Scientist: The target is a bacterial protein containing a LAGLIDADG homing endonuclease domain, and the binder is a nanobody.

Target sequence, possibly a single domain: MTLGSFVRKRKYLFWSTKNYDGLSKEAVVEGILNYGDMNDVRELISLLGIQVVAKIFHEQTNRPRINYRPEVKNYFQLYFQKYA

Starting design: QVQLQESGGGLVQAGGSLRLSCAASGRTISTFTMGWYRQAPGKEREFVATIEPFGLKDYADSVKGRFTISRDNAKNTVYLQMNSLKPEDTAVYYCAALDPLGDLFLLRRPSGWDYWGQGTQVTVSS

In silico complex, binder last:
């Protein structure tokens, strides 16, 4: 499964763009971790690997402005600390 | 230790609804991953639904759209709302719990869970 095909199965999560094949890994990680269900998260991790997803997440949450809801940030910080 | 006690099972006609409850005792489950499994006679225990403390949920494909898992941390209780019941839903339903931050890849397997209830029978007549 490619990143583009992964995104095309989940268009409802990426409603702000029509260019699904042009979404970066970073944009996809942000969308899935914020708004995906548990299966979406598992498939993202299977596609990119937990180390890649965790690295992107850490970079995204180490900015002055963070685009994660507080409860999502807290959960995935703990999850990747335990499993990544 | 956590003890789990299911209730709310019974006999219901196809198309009907039931709400299962799983009351936990011994420890507060607010940070636990909680789940429901079911087992029909002669079959292996099958994943039904799971819920993380922050509301991240998963459902088996066979129940998605008909069943809803929820939790009430004030009552230390997890629920399974079962709508549009089918005879194929007939089984003993088990509540399960896992001490926090369960591995997302193991939650669909019975071996991924630390605590189990005794089960409640659900029978759906045609």
């Amino acid at each position: 499964m490619t990143l583009g095909s992964f995104v095309r199965k989940r268009k409802y999560l990426f409603w702000s763009t029509k260019n699904y094949d042009g979404l970066s890994k970073e944009a996809v990680v942000e969308g899935i971790l914020n708004y995906g269900d548990m299966n979406d998260v598992r498939e993202l991790i299977s596609l990119l690997g937990i180390q890649v997803v965790a690295k992107i997440f850490h970079e995204q949450t180490n900015r002055p402005r963070i685009n994660y809801r507080p409860e999502v940030k807290n959960y995935f910080q703990l999850y990747f600390q335990k499993y990544a | 230790q956590v003890q789990l006690q299911e209730s709310g099972g019974g006999l219901v006609q196809a198309g009907g609804s039931l709400r299962l409850s799983c009351a936990a005792s011994g420890r507060t489950i607010s940070t636990f991953t909680m789940g429901w499994y079911r087992q029909a006679p002669g079959k292996e225990r099958e994943f039904v639904a799971t819920i993380e403390p922050f509301g991240l949920k998963d459902y088996a494909d066979s129940v998605k759209g008909r069943f809803t898992i929820s939790r009430d941390n004030a009552k230390n209780t997890v629920y399974l709302q079962m709508n549009s019941l089918k005879p194929e839903d007939t089984a003993v339903y088990y509540c399960a719990a896992l001490d926090p931050l369960g591995d997302l890849f193991l939650l669909r397997r019975p071996s991924g869970w630390d605590y189990w209830g005794q089960g409640t029978q659900v029978t759906v007549s045609s």

How does the nanobody sit?

Colleague: Every pose and outcome here comes from structure prediction, with no experimental confirmation. Numbering runs sequentially along each chain, without an antibody scheme.

The nanobody lays CDR2 and CDR3 across a mostly helical surface. CDR2 gathers around target Met38 and Tyr75, with binder Lys57 making a backbone-to-backbone hydrogen bond to Met38 and binder Asp58 forming a salt bridge with target Arg42. CDR3 reaches target Val41, Arg42 and Ile45, and the helix running through Tyr75 to Tyr83.

Scientist: Binder Leu107 in CDR3 rests against target Met38. What does L107F do?

Colleague: It is predicted to be severely damaging, leaving no reliable pose. The rigid ring may need more room than there is beside Met38.

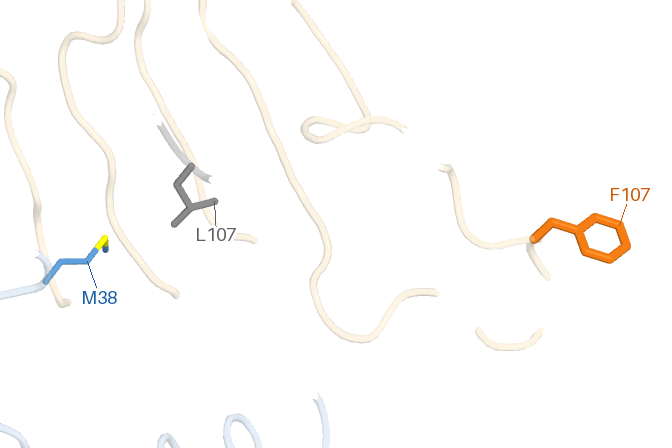
L107F overlaid on the earlier pose near target Met38, with the old side chain gray, the new one orange and target residues blue. Only one of the repeated predictions is pictured each time, with dashes for its possible hydrogen bonds; the description keeps to bonds found in a majority of the models.

Scientist: Binder Leu104 lies among target Met38, Val41, Arg42 and Tyr79, and its backbone hydrogen-bonds to the last two. What about L104W?

Colleague: That design ranks far lower and cannot be placed with confidence. Leucine is already closely surrounded, so tryptophan probably overfills the site.

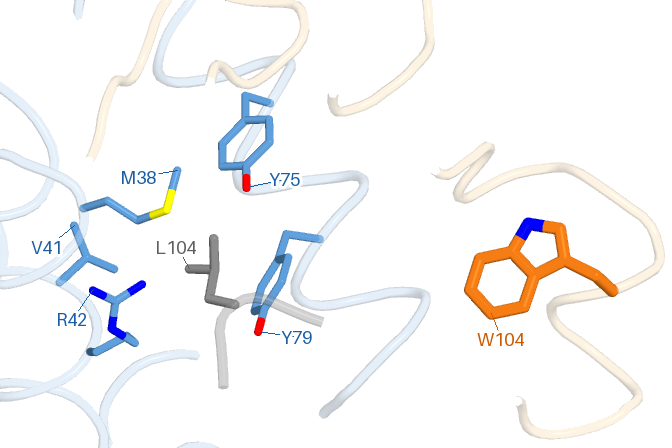
L104W overlaid on the earlier pose among target Met38, Val41, Arg42, Tyr75 and Tyr79.

Scientist: Take E52M, L98T and D103P together. Binder Glu52 touches target Met38 and hydrogen-bonds to Tyr75, binder Leu98 has no consistent contact, and binder Asp103 hydrogen-bonds to target Tyr79 and, through its backbone, Tyr83.

Colleague: Computed binding goes down sharply, and the pose becomes uncertain. Proline might distort CDR3, but no single mutation can be blamed.

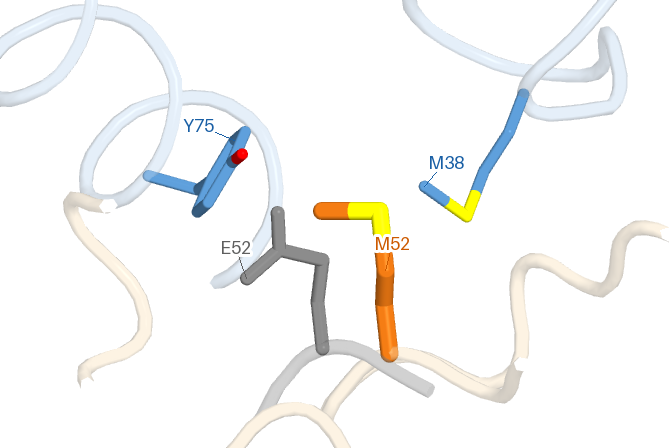
E52M beside target Met38 and Tyr75.

Scientist: Binder Leu101 leans on target Tyr75 and Leu78, with backbone hydrogen bonds to Lys82 and Tyr83. How does L101S fare?

Colleague: Predicted affinity falls steeply, with no dependable placement. Small, polar serine probably cannot cover this hydrophobic face of the helix.

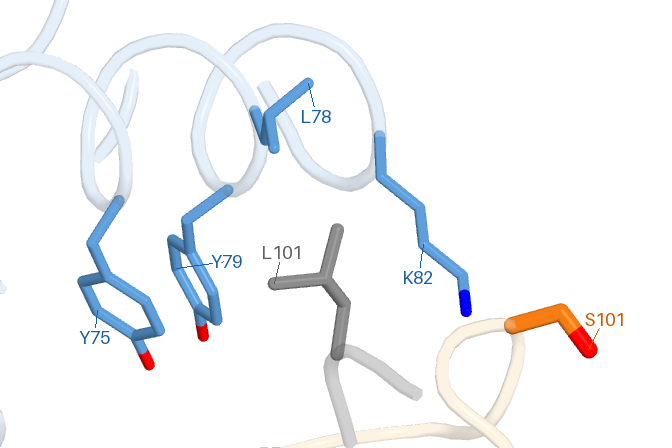
L101S overlaid on the earlier pose near target Tyr75, Leu78, Tyr79 and Lys82.

Scientist: What about L56W, L101Q and F105Y? Besides Leu101, they replace binder Leu56, which touches target Asp37, Met38 and Tyr75, and binder Phe105, which touches target Arg42 and Ile45.

Colleague: The combination ranks much lower and has no trustworthy pose. Extra bulk at 56 or extra polarity at the other positions could each contribute.

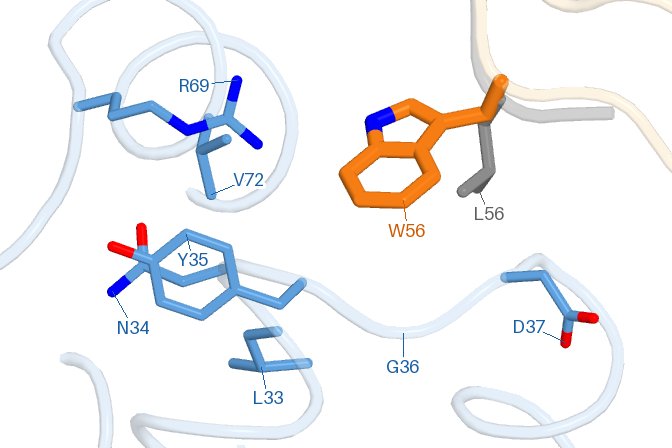
L56W overlaid on the earlier pose near target Leu33 through Asp37, Arg69 and Val72.

Scientist: And F105Y alone, changing that ring against target Arg42 and Ile45?

Colleague: It too is predicted to be very damaging, with the complex unresolved. Tyrosine adds only a hydroxyl, so the ring's tip may lack space or a polar partner. The starting design remains the baseline.

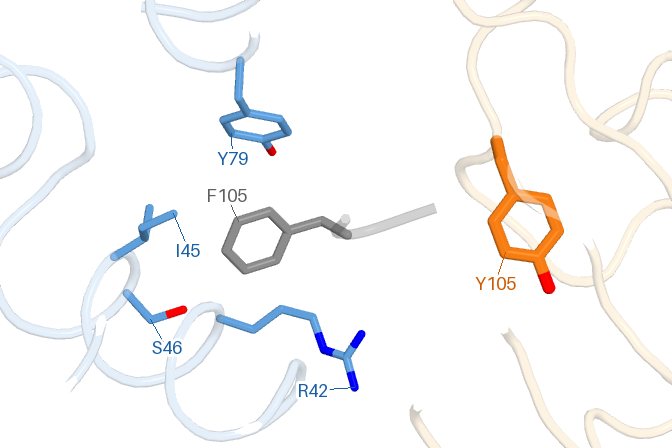
F105Y overlaid on the earlier pose near target Arg42, Ile45, Ser46 and Tyr79.

Scientist: What does L101I do, where the leucine meets target Tyr75 and Leu78?

Colleague: Predicted affinity rises, and this becomes the baseline. Isoleucine keeps those contacts and the backbone bonds while adding target Tyr79, and binder Phe54 gains target Val72. Branching nearer the backbone may fit the helix better in this setting.

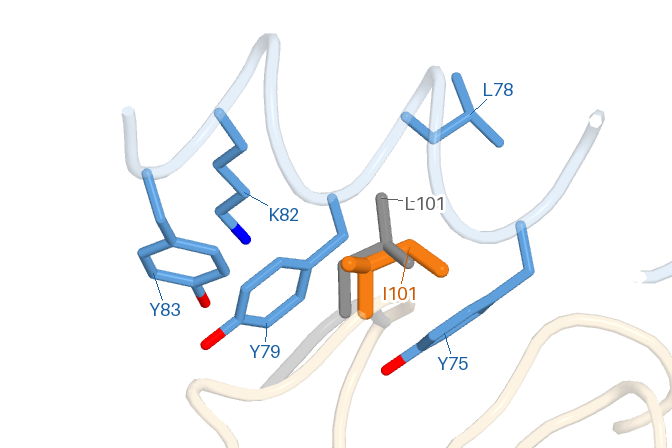
L101I with target Tyr75, Leu78, Tyr79, Lys82 and Tyr83.

Scientist: In this baseline, binder Leu56 touches target Asp37, Met38 and Val41. What about L56M?

Colleague: It ranks higher and is carried forward. Methionine retains those neighbors and also reaches target Tyr75 and Phe76, probably because its flexible, unbranched chain can extend between the helices.

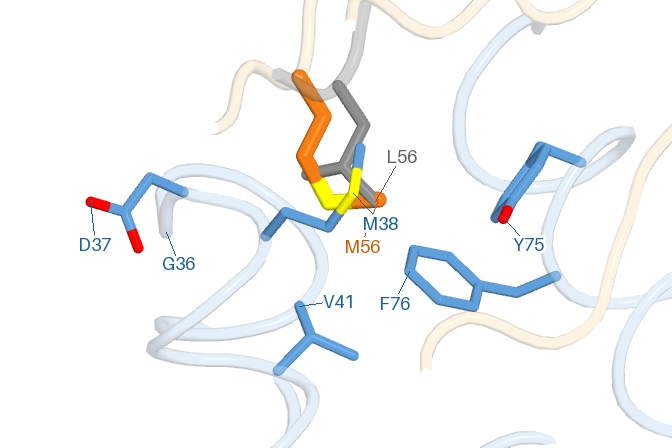
L56M with target Gly36, Asp37, Met38, Val41, Tyr75 and Phe76.

Scientist: Consider F54L, D58N and F105K. Binder Phe54 now contacts target Glu71, Val72, Tyr75 and Phe76, binder Asp58 pairs with target Arg42, and binder Phe105 covers target Arg42 and Ile45.

Colleague: Computed binding goes down heavily, and no clear pose emerges. Removing a negative charge and adding a positive one near Arg42 is a plausible cause, though the mutations are not separated.

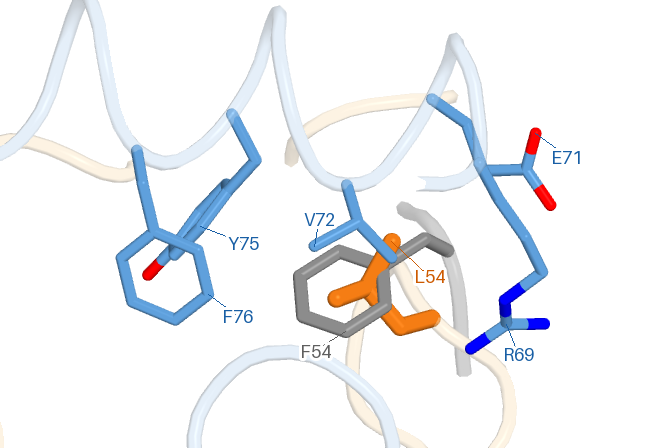
F54L with target Arg69, Glu71, Val72, Tyr75 and Phe76.

Scientist: Binder Asp58 touches target Met38 as well as pairing with Arg42. How does D58E compare?

Colleague: It ranks far below the baseline. Glutamate keeps both interactions, and binder Ile101 gains contact with target Lys82 and Tyr83, but binder Met56 loses target Val41, Tyr75 and Phe76. The longer acid may preserve its salt bridge by displacing CDR2.

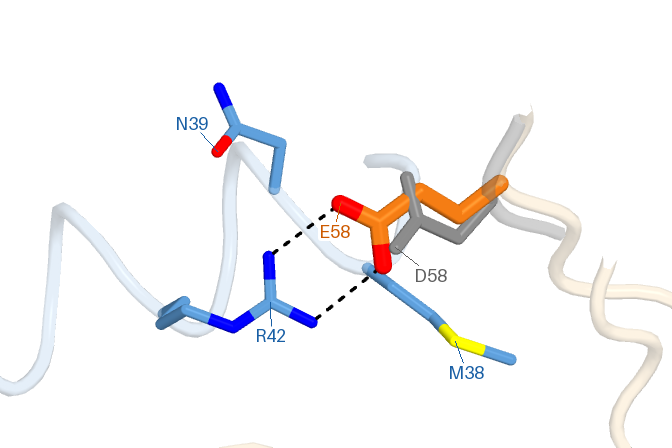
D58E with target Met38, Asn39 and Arg42.

Scientist: And D58V, at that same spot by target Met38 and Arg42?

Colleague: Predicted affinity falls a long way, and the placement is unreliable. Valine cannot form the salt bridge, which likely matters here.

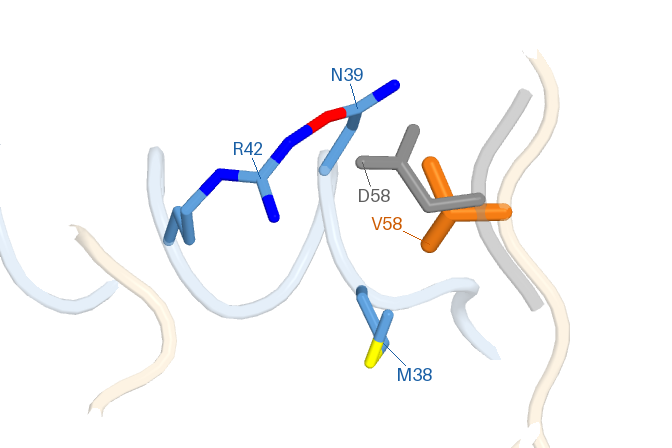
D58V with target Met38, Asn39 and Arg42.

Scientist: Binder Glu52 sits against target Met38 and Tyr75, hydrogen-bonding to the tyrosine. What does E52L do?

Colleague: It is predicted to be advantageous and joins the baseline. Leucine keeps both contacts without the hydrogen bond. Binder Pro53, Met56 and Ile101 gain contact with target Tyr75, Gly36 and Lys82 respectively, while Met56 leaves Tyr75 and binder Leu104 leaves Met38. Burying a charge between these largely nonpolar neighbors may cost more than the hydrogen bond repays.

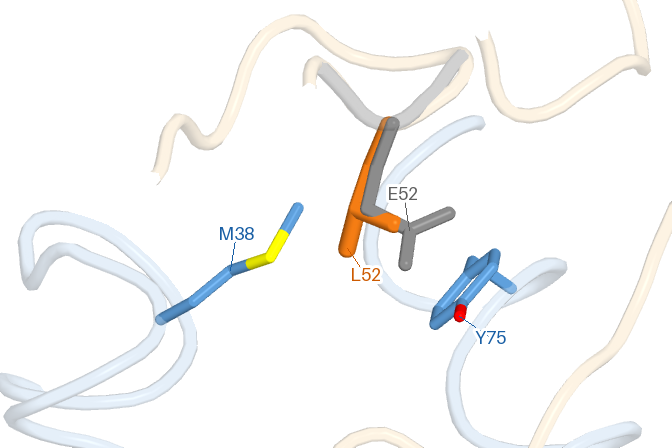
E52L with target Met38 and Tyr75.

Scientist: With Leu52 in place, what about D58F, replacing the aspartate that meets target Met38 and Arg42?

Colleague: That design ranks much lower. The ring touches target Met38 and Asn39, but the salt bridge is gone, and binder Leu104 trades target Val41 for Met38. Taken together, the variants at 58 suggest that both negative charge and short reach matter.

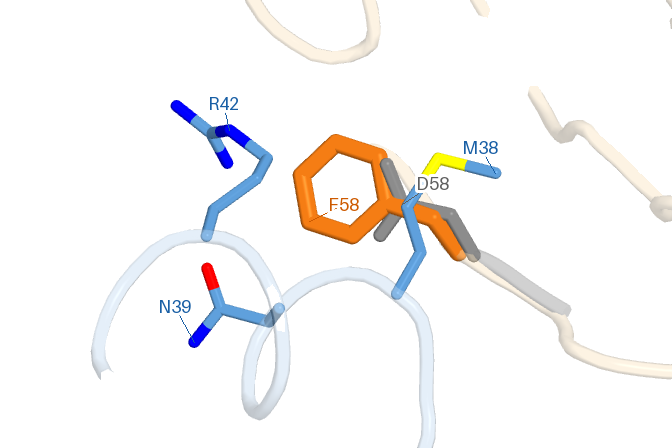
D58F with target Met38, Asn39 and Arg42.

Scientist: Binder Ile101 now touches target Tyr75, Leu78, Tyr79, Lys82 and Tyr83. What happens on reverting it with I101L?

Colleague: It is predicted to be tolerated, ranking about level, and the baseline keeps isoleucine. Leucine holds only Tyr75, Leu78 and Tyr79, so the contacts do not explain the tie. Isoleucine's earlier advantage may depend on the surrounding sequence.

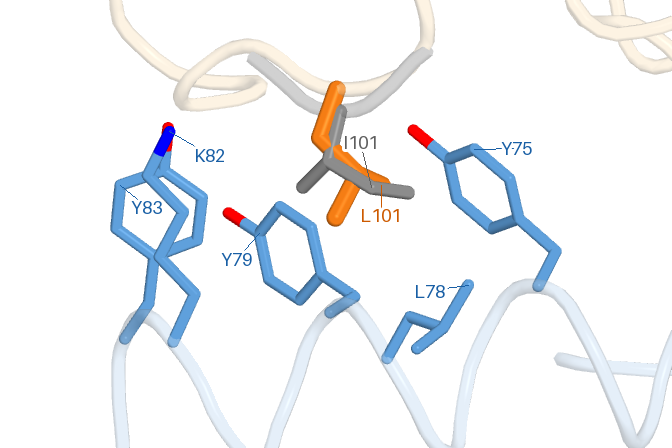
I101L with target Tyr75, Leu78, Tyr79, Lys82 and Tyr83.

Scientist: And I101W, against that same stretch of target helix?

Colleague: Computed binding goes down. Tryptophan touches just target Tyr75 and Leu78, and the backbone bond to Lys82 disappears. Its bulk may hold the loop away from the helix.

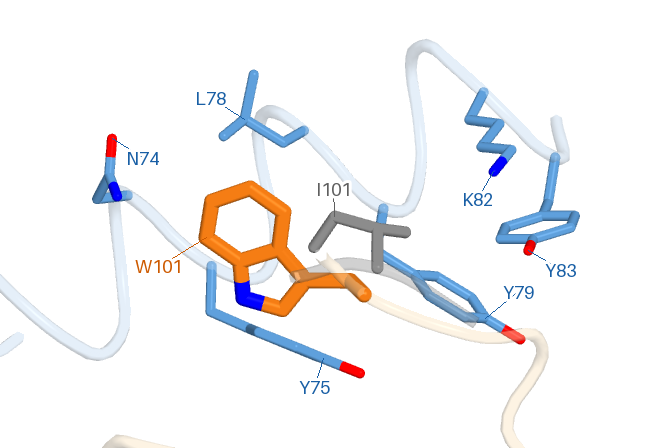
I101W with target Asn74, Tyr75, Leu78, Tyr79, Lys82 and Tyr83.

Scientist: Binder Phe54 lies against target Glu71, Val72, Tyr75 and Phe76. How does F54P fare?

Colleague: Predicted affinity is essentially unchanged, and phenylalanine stays. Proline keeps all but Phe76, while binder Met56 swaps target Met38 for Leu33. A compact nonpolar ring apparently covers enough of this patch.

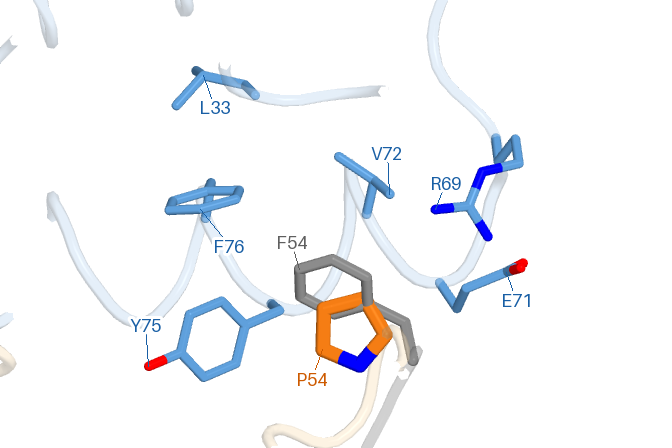
F54P with target Leu33, Arg69, Glu71, Val72, Tyr75 and Phe76.

Scientist: What about F54N on that patch?

Colleague: It ranks lower. Asparagine keeps target Glu71 and Tyr75 but loses Val72 and Phe76, suggesting that a polar amide suits these hydrophobic residues poorly.

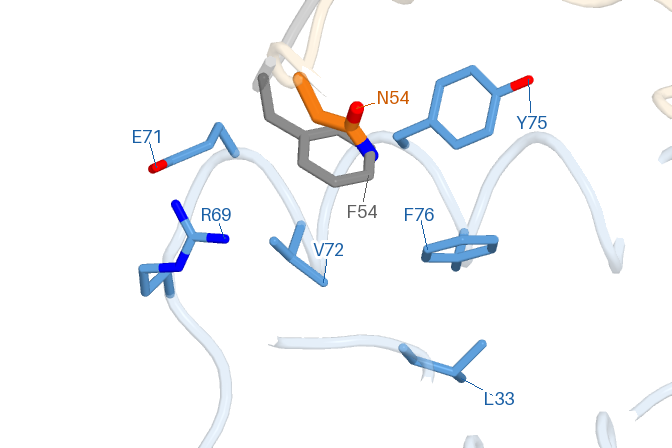
F54N with target Leu33, Arg69, Glu71, Val72, Tyr75 and Phe76.

Scientist: Take F32A, P100E and G112S. Binder Pro100 only grazes target Tyr75, while binder Phe32 in CDR1 and Gly112 in CDR3 make no lasting target contact.

Colleague: Computed binding goes up, and all three enter the baseline. Binder Glu100 forms a salt bridge with target Lys82, while Ala32 and Ser112 stay off the interface. Binder Ile101 gains a backbone bond to target Tyr83 but no longer nestles against Lys82 or Tyr83. The charge pair is a plausible explanation, though no design isolates it.

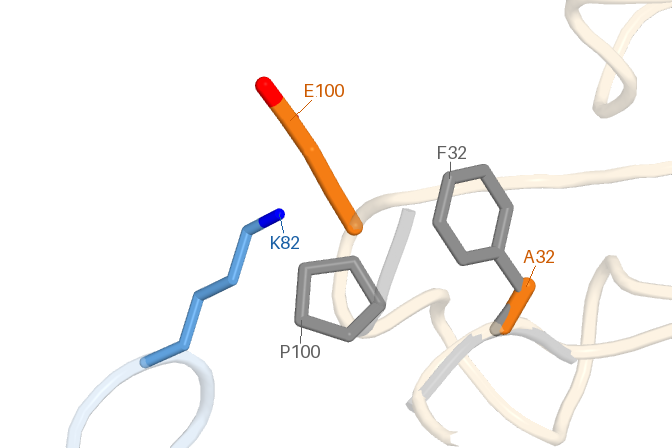
P100E and F32A, with target Lys82.

Scientist: Binder Asp103 touches target Tyr83 and hydrogen-bonds to it through the backbone. What does D103E do?

Colleague: It ranks about the same, so aspartate remains. Glutamate keeps those interactions and adds a hydrogen bond to target Tyr79, but binder Leu104 loses its backbone bond to that tyrosine. The changes may cancel.

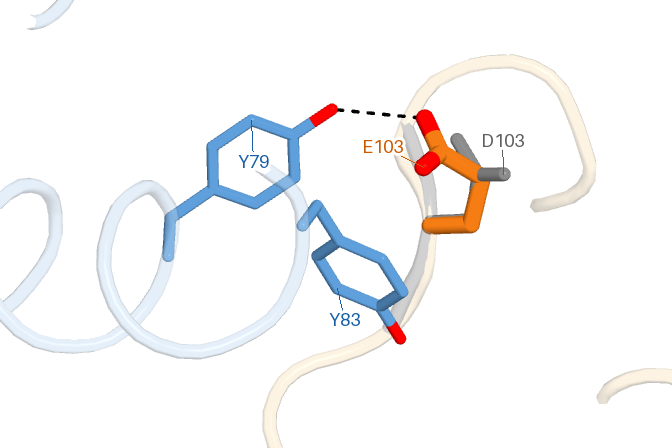
D103E with target Tyr79 and Tyr83.

Scientist: Which design ranks highest overall?

Colleague: The one carrying F32A, E52L, L56M, P100E, L101I and G112S. It ranks far above the start, with a confidently predicted interface.

Its sequence: QVQLQESGGGLVQAGGSLRLSCAASGRTISTATMGWYRQAPGKEREFVATILPFGMKDYADSVKGRFTISRDNAKNTVYLQMNSLKPEDTAVYYCAALDEIGDLFLLRRPSSWDYWGQGTQVTVSS

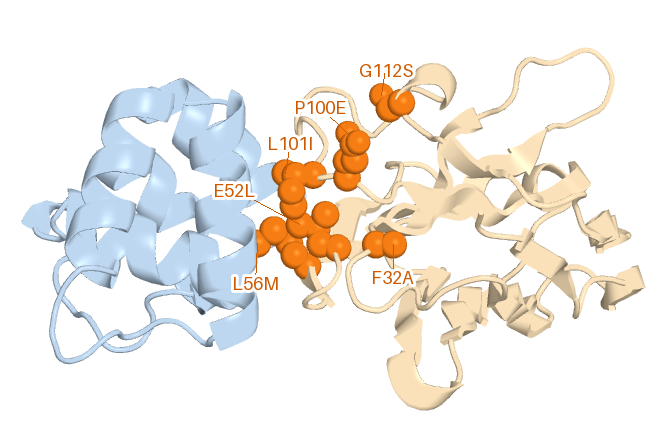
The whole final complex, with the target pale blue, the binder pale orange and side chains that differ from the start as orange spheres.

Scientist: What does this target want from a binder?

Colleague: The predictions favor well-fitted nonpolar side chains over target Met38, Val41, Tyr75, Phe76, Leu78 and Tyr79. On the binder, that means leucine at 52, phenylalanine or proline at 54, flexible methionine at 56, isoleucine or leucine at 101, and leucine at 104, with Phe105 against target Arg42 and Ile45.

They also favor short, acidic Asp58 opposite target Arg42, and possibly Glu100 opposite target Lys82. Backbone hydrogen bonds from binder positions 57, 101, 103 and 104 complete the modelled interface.

They disfavor tryptophan at binder 101 or 104, phenylalanine at 107, a hydroxyl on the ring at 105, small polar residues at 54 or 101, and lengthening or neutralizing the acid at 58.